Designing a Minibinder for a Parabacteroides RelE/StbE Toxin

The starting design is a 65-residue minibinder whose two helices lie against the target, a RelE/StbE family addiction module toxin from Parabacteroides.

Target sequence: MNLKLHWSTKAIQDLDKIYSFYSKGNEKAAVDLYNAILDAIELLCSFPEMAPIELSLEKCSRQYRGLMVRRNFKIIYYIRDRTIYLVAVWDCRQSIKKLWKRFKLFNH

Starting design: DEEELRRLAEELDEAIEPAIKAMTKVKKAKAEGKPEPELEKLEKPLEEAAAEVARAMQKLDEAMR

The predicted pose of the binder on its target:
Amino acid sequence: MNLKLHWSTKAIQDLDKIYSFYSKGNEKAAVDLYNAILDAIELLCSFPEMAPIELSLEKCSRQYRGLMVRRNFKIIYYIRDRTIYLVAVWDCRQSIKKLWKRFKLFNH
Amino acid sequence: DEEELRRLAEELDEAIEPAIKAMTKVKKAKAEGKPEPELEKLEKPLEEAAAEVARAMQKLDEAMR
């Protein structure tokens, strides 16, 4: 049985921003990337533990997992009460400090 | 090195595609009300493909550390 899927507002915004950025250069490539990300997310609903624990966020109290898609993008999520909570779609070319700021690690 | 990371990322992308195809077949068969033996025949390839995705992701994650 598939787990339920919950999109955080920020994860939705991440995906929209990725699409908007790539569509300016090549709409076909942007659509392909967008669909690849959605497909990977759907796969997680059947196999929620397929991605490893996200060590870059180990200091968070919540245990995050990260699935790489298309080399540079990571779907960051956690599992609770048979639900996958999508918290970010992250471009890994950004600095680790920017990721930590997103998750408020320096302020906790 | 950079060449190895590129190869591992390609392996992961190549593993994801068959898993999505297998998942689509299972979802379609369930929506059509196919009997349990037929669903089991479709679900086994999906499980195997998902295991390949997990292995490819583990290799990439280790190489990136």
């Amino acid at each position: 049985m598939n787990l339920k899927l919950h999109w955080s507002t920020k994860a939705i915004q991440d995906l929209d921003k990725i699409y908007s950025f790539y569509s300016k250069g090549n709409e076909k490539a942007a659509v392909d990337l967008y669909n690849a990300i959605l497909d990977a997310i759907e796969l997680l609903c059947s196999f929620p533990e397929m991605a490893p624990i996200e060590l870059s966020l180990e200091k968070c109290s919540r245990q995050y997992r990260g699935l790489m898609v298309r080399r540079n993008f990571k779907i960051i999520y956690y599992i609770r009460d048979r639900t996958i909570y999508l918290v970010a779609v992250w471009d890994c070319r950004q600095s680790i400090k920017k990721l930590w700021k997103r998750f408020k690690l320096f302020n906790h | 090195d950079e060449e190895e990371l590129r190869r591992l990322a390609e392996e992961l992308d190549e593993a994801i595609e068959p898993a999505i195809k297998a998942m689509t077949k299972v979802k379609k068969a369930k929506a059509e009300g196919k009997p349990e033996p037929e669903l089991e025949k479709l679900e086994k390839p999906l499980e195997e493909a998902a295991a390949e995705v997990a292995r490819a992701m583990q290799k990439l994650d280790e190489a990136m550390r």

All structures here are computed, and every effect comes from comparing modelled interfaces, with nothing measured.

On the binder's first helix, Ala9, Leu12 and Asp13 meet target Arg71, Met68 and Arg70, while Ala19, Ile20, Met23 and Lys27 cover the target helix bearing Asp39, Glu42 and Leu43. The second helix runs past target Phe47 and Met50 and sets binder Met57 against target Pro52, Leu67 and Met68. This design is the current lead until another improves on it. Substitutions always refer to the binder.

What happens when I20R/Q58V changes one position on each helix?

Prediction: The effect is negative. Binder Ile20 rests against target Asp39 and Leu43, whereas binder Gln58 only grazes target Pro52. The new design cannot be placed reliably. Arginine might seem a partner for the aspartate, but it may suit the leucine poorly, and either substitution could be responsible.

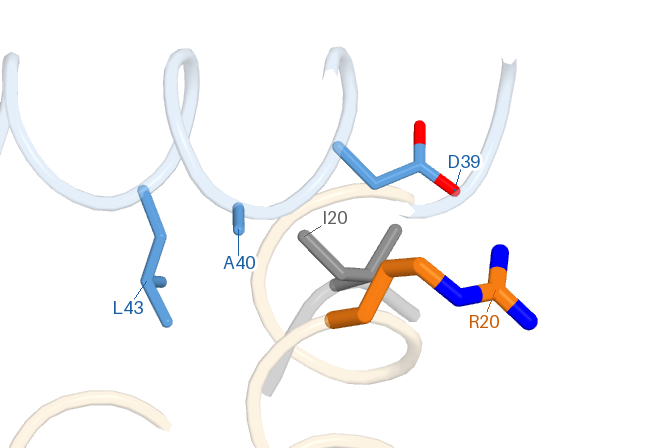
I20R beside target Asp39, Ala40 and Leu43, with the old side chain gray, the new one orange and target residues blue. These views use one predicted model apiece and draw its polar contacts as dashes; the text counts only contacts that most of the models share.

How does the design fare with D13W?

Prediction: The effect is strongly negative. Binder Asp13 hydrogen bonds to the backbone of target Arg70. Tryptophan has no side-chain oxygen to accept such a bond, a plausible cost, although no dependable pose emerges to confirm it.

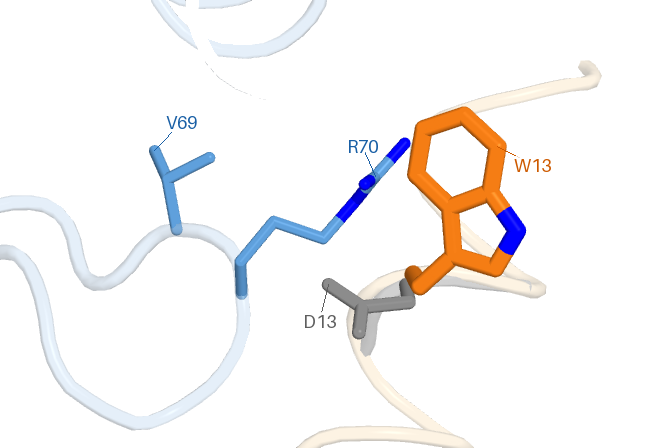
D13W overlaid on the earlier pose, near target Val69 and Arg70.

And glutamine at the same position, D13Q?

Prediction: This is negative too. Glutamine can accept hydrogen bonds, but its contacts here are uncertain. Aspartate's shorter reach and negative charge may better suit the target loop carrying Arg70 and Arg71.

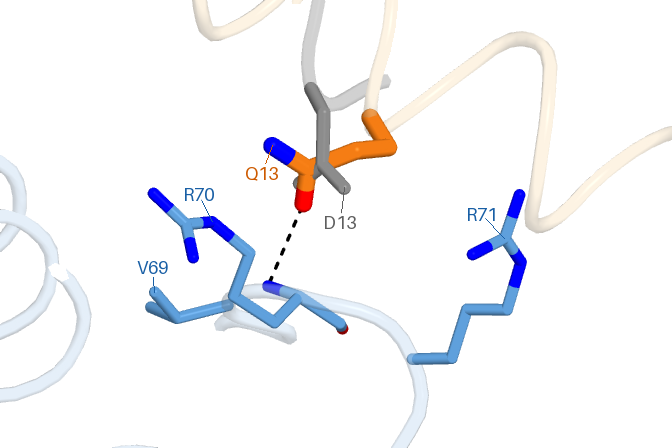
D13Q with target Val69, Arg70 and Arg71.

What should we expect from E2Y/L46M?

Prediction: A large negative effect follows. Binder Glu2 has no consistent partner, while binder Leu46 leans on target Phe47. That makes L46M the likelier cause, but the substitutions are not separated, and the design finds no convincing position on the target.

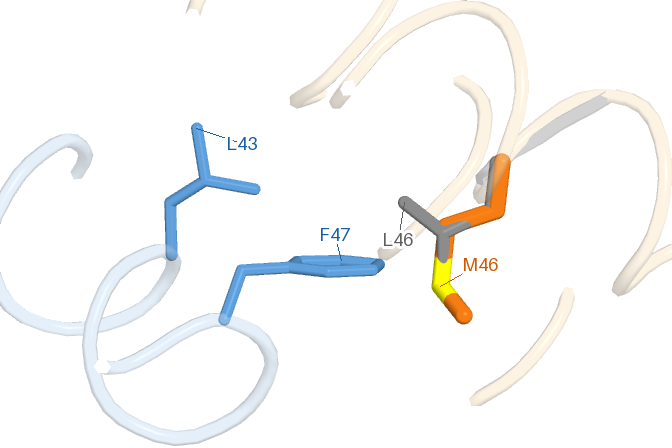
L46M superimposed on the earlier pose, beside target Leu43 and Phe47.

Suppose two rings come in together, with I20H/L46F?

Prediction: The pair has a strongly negative effect. Both replace branched aliphatic side chains on the patch formed by target Asp39, Leu43 and Phe47. Rigid rings may crowd it, though the modelled complex is too uncertain to tell.

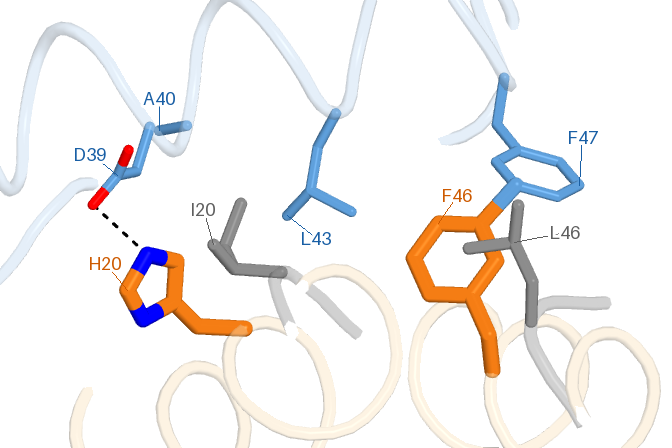
I20H/L46F facing target Asp39, Ala40, Leu43 and Phe47.

Which way does I20K/E47I move the design?

Prediction: It moves in the negative direction. Lysine puts a charge where binder Ile20 touches target Leu43, and isoleucine reshapes the spot where binder Glu47 meets target Phe47. Without a trustworthy pose, the contacts cannot say which matters.

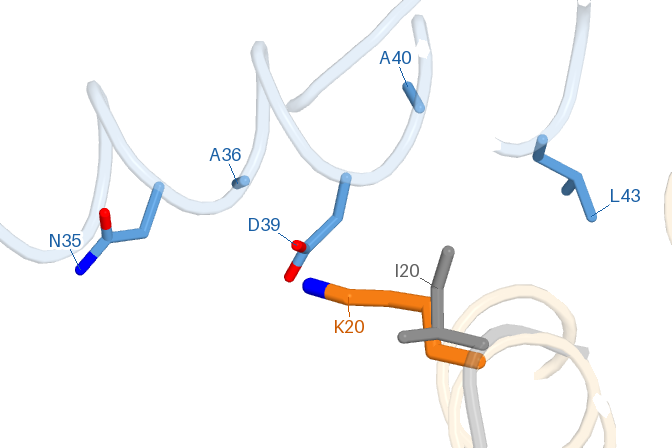
I20K laid over the earlier pose, near target Asn35, Ala36, Asp39, Ala40 and Leu43.

What about one smaller and one larger side chain, I20V/L46Y?

Prediction: The combined effect is negative. Valine trims the side chain facing target Asp39, and tyrosine puts a bulky, polar-tipped ring at a position facing target Phe47. The binder's placement becomes unclear, and this comparison alone cannot divide the blame.

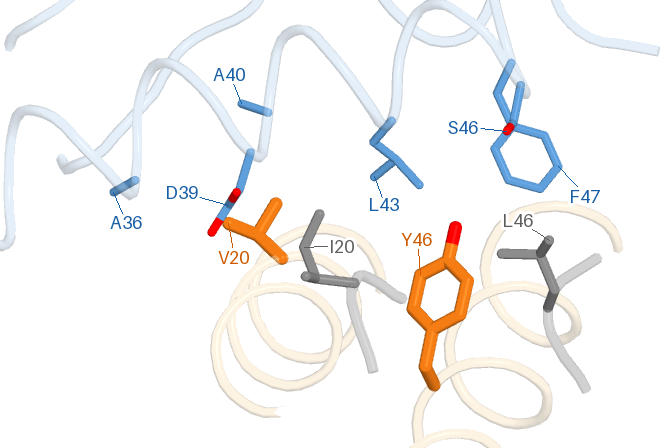
I20V/L46Y with target residues including Asp39, Leu43, Ser46 and Phe47.

What does tryptophan do in the combination D13W/A54M?

Prediction: The effect is roughly neutral. The binder shifts, with its Trp13 lying against target Met68 and Arg71 and its Met54 reaching target Glu49 as well as Met50. Binder Glu10 gains a salt bridge to target Arg71, binder Ile16 meets target Leu67, and binder Leu12 trades target Met68 for Pro52. Some packing on target Asp39 and Leu43 is lost.

Since D13W alone does so poorly, A54M appears to compensate, perhaps by supporting this different seating. The starting design remains the current lead.

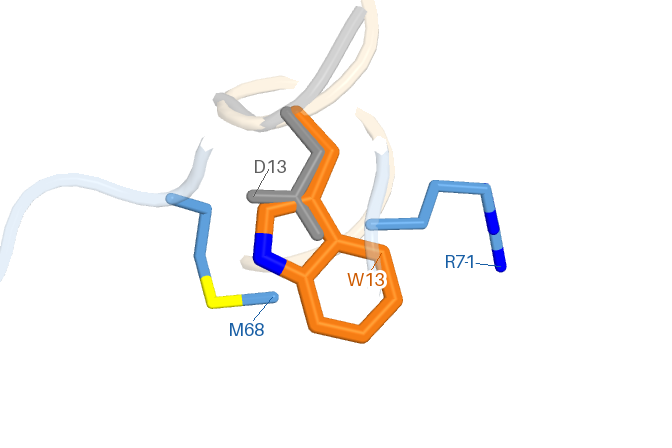
D13W near target Met68 and Arg71, with the old binder overlaid on the new pose.

What does I20V do alone?

Prediction: Its effect is strongly positive, and this design becomes the current lead. Binder Val20 keeps the contact with target Asp39 and gives up Leu43. Further along, binder Asp13 adds a hydrogen bond to the backbone of target Arg71. Removing a single carbon may let the whole helix settle more comfortably. The result also identifies L46Y as the harmful half of I20V/L46Y.

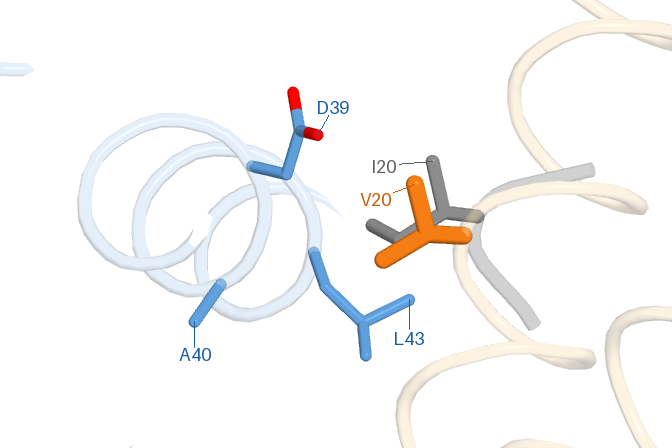
I20V beside target Asp39, Ala40 and Leu43.

With Val20 carried forward in the binder, how does A9K/L46M fare?

Prediction: The effect is large and negative. Binder Ala9 and Leu46 touch target Arg71 and Phe47 respectively, but their replacements cannot be located with confidence. L46M has now appeared in two poor designs, which raises suspicion without isolating it.

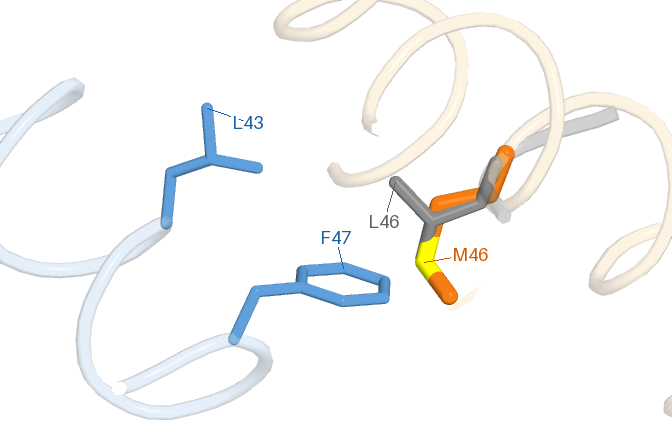
L46M overlaid on the earlier pose, with target Leu43 and Phe47.

What follows from M57N, on the second helix?

Prediction: A negative effect results. Binder Asn57 still touches target Leu67 and Met68, and even hydrogen bonds to the latter's backbone, but it loses target Pro52. Binder Asp61 gains a salt bridge to target Lys74 while approaching the like-charged Glu54, and binder Asp13 loses its backbone bonds. The new polar contacts apparently do not repay these losses.

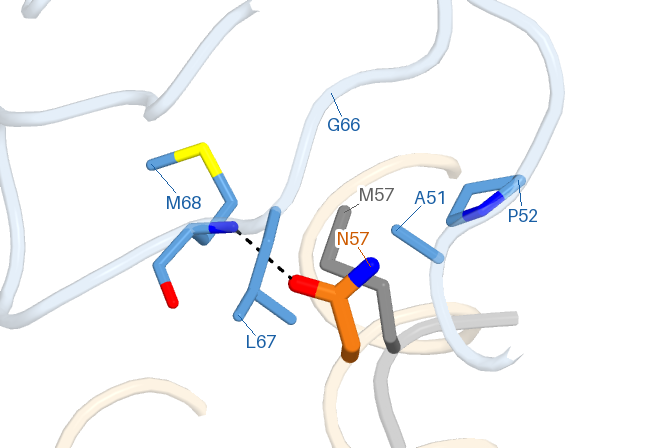
M57N among target Ala51, Pro52, Gly66, Leu67 and Met68.

What if E10G/D61Q replaces two acidic residues?

Prediction: The outcome is strongly negative. In the current lead, binder Glu10 forms a salt bridge with target Arg71, and binder Asp61 sits against target Pro52. Glycine cannot make that bridge and tends to loosen helices, but with no reliable pose and two changes, the cause stays open.

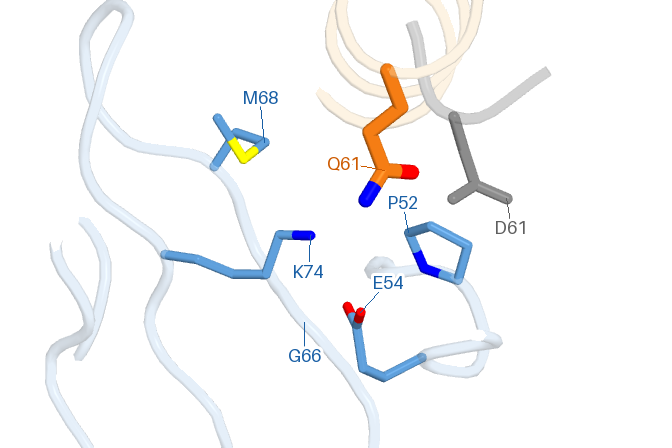
D61Q with target Pro52, Glu54, Gly66, Met68 and Lys74.

How does Q58M/M64Y, near the binder's end, turn out?

Prediction: It has a large negative effect. Two residues that scarcely reached the target now engage it. Binder Met58 meets target Pro52, while binder Tyr64 contacts target Met68, Arg71 and Cys92 and hydrogen bonds to Asn72 and the Arg71 backbone. However, the binder shifts, and its Asp13 exchanges its backbone bonds for a salt bridge to target Arg70. The added contacts may come at the expense of a better arrangement.

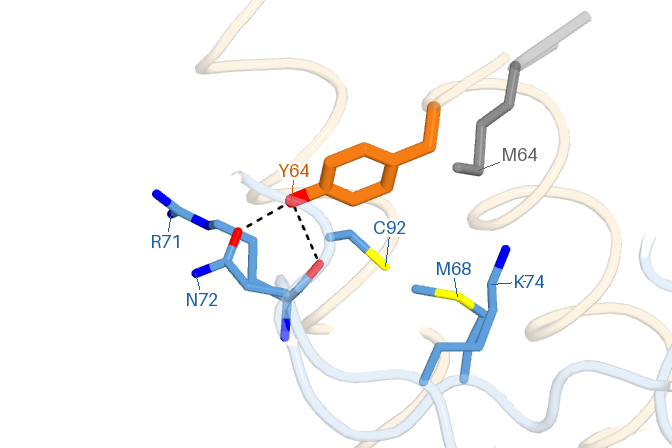
M64Y among target Met68, Arg71, Asn72, Lys74 and Cys92.

What comes of moving a positive charge along the first helix with R6N/A9K?

Prediction: The effect is positive, and both substitutions join I20V in the current lead. Binder Arg6 pressed against the like-charged target Arg71, which Asn6 only brushes. Binder Lys9 keeps alanine's contact with that arginine, and binder Met64 now settles on target Met68. Relief of repulsion is plausible, though lysine is also positive and neither substitution is tested alone.

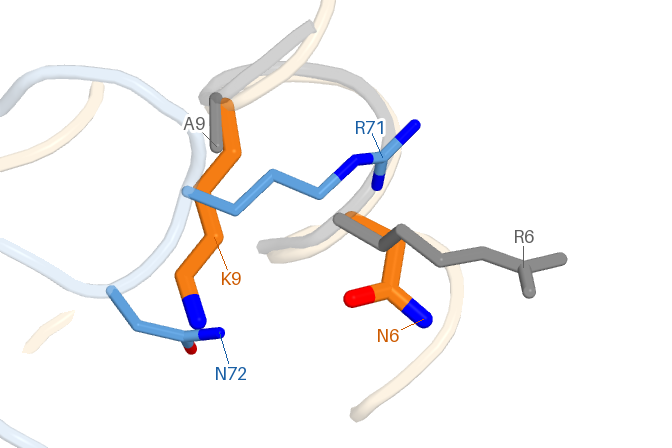
R6N/A9K beside target Arg71 and Asn72.

Where does V20K/M57L take this design?

Prediction: The effect is strongly negative. No credible pose remains to show what replaces the contacts of binder Val20 with target Asp39, or binder Met57 with target Pro52, Leu67 and Met68. Lysine may be too long, or branched leucine may fit less well than flexible methionine.

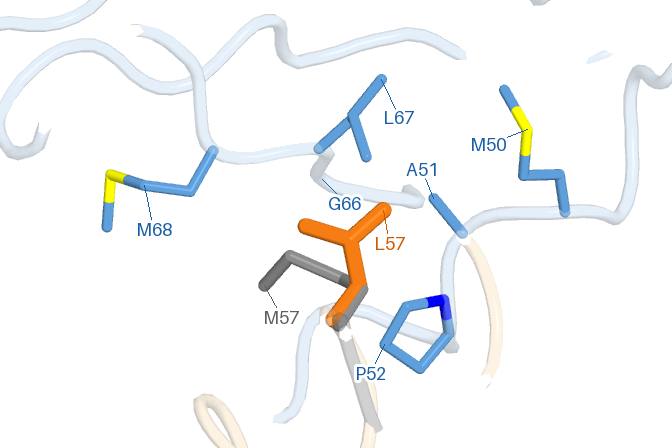
M57L superimposed on the earlier pose, near target residues including Met50, Pro52, Leu67 and Met68.

How about an aromatic side chain through K9Y?

Prediction: This comes out negative. Binder Tyr9 still lies against target Arg71, and binder Asn6 gains a hydrogen bond to it. Yet that arginine loses its salt bridge with binder Glu10 and its backbone bond with binder Asp13, and binder Met64 leaves target Met68. The ring may disturb the surrounding network.

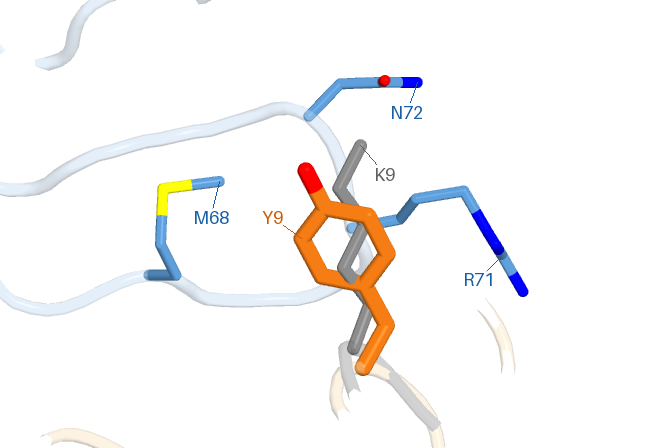
K9Y with target Met68, Arg71 and Asn72.

What is the effect of D61W?

Prediction: It is strongly negative. Binder Trp61 retains target Pro52, adds Leu55 and hydrogen bonds to the Ile53 backbone, while binder Met64 loses target Met68. These contacts do not readily explain so large a decline.

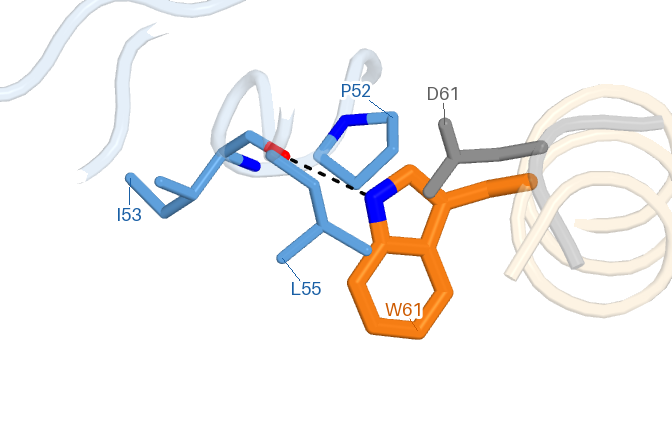
D61W beside target Pro52, Ile53 and Leu55.

And if E10Q turns an acid into its amide?

Prediction: The effect is about neutral, and the current lead stays. Binder Gln10 only skims target Arg71, where glutamate made a salt bridge, so that bridge seems dispensable in this setting.

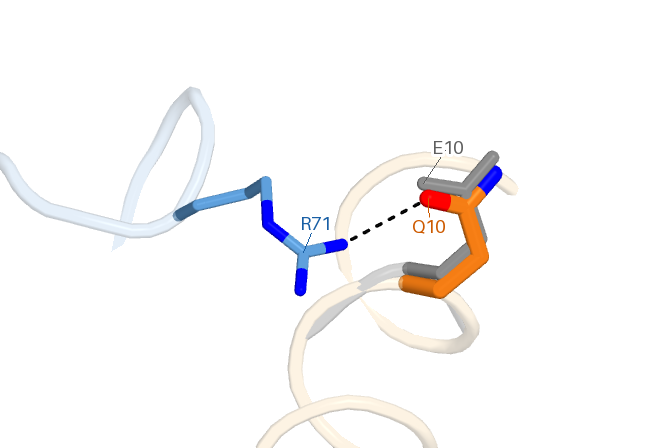
E10Q next to target Arg71.

The best design overall carries R6N/A9K/I20V. Its predicted effect relative to the start is strongly positive, and its interface is modelled with confidence.

Final design: DEEELNRLKEELDEAIEPAVKAMTKVKKAKAEGKPEPELEKLEKPLEEAAAEVARAMQKLDEAMR

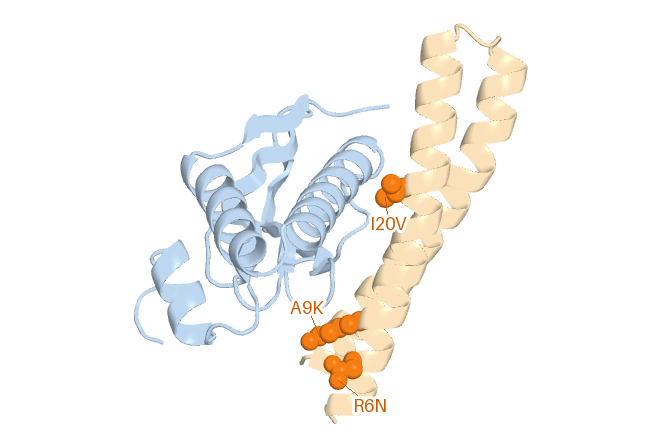
The final complex, with the target pale blue, the binder pale orange and side chains that differ from the start as orange spheres.

So what does this target want from a binder? Along the first helix, the predictions favor a small, nonpolar Val20 opposite target Asp39, and a short hydrogen bond acceptor, Asp13, at the backbone of target Arg70 and Arg71. They also favor binder Asn6 and Lys9 as a pair near target Arg71. Binder Leu12, Met23 and Lys27 supply further packing and a salt bridge to target Glu42, though they are never varied.

Along the second helix, the predictions favor keeping aliphatic Leu46 against target Phe47, flexible, nonpolar Met57 across target Pro52, Leu67 and Met68, and compact Asp61 beside target Pro52. They disfavor tyrosine at binder positions 9 and 46, asparagine at 57 and tryptophan at 61. Larger polar or charged residues at binder position 20 also look unfavorable, though they appear only in paired substitutions. Above all, the predictions favor preserving how the two helices sit over adding contacts that unsettle them.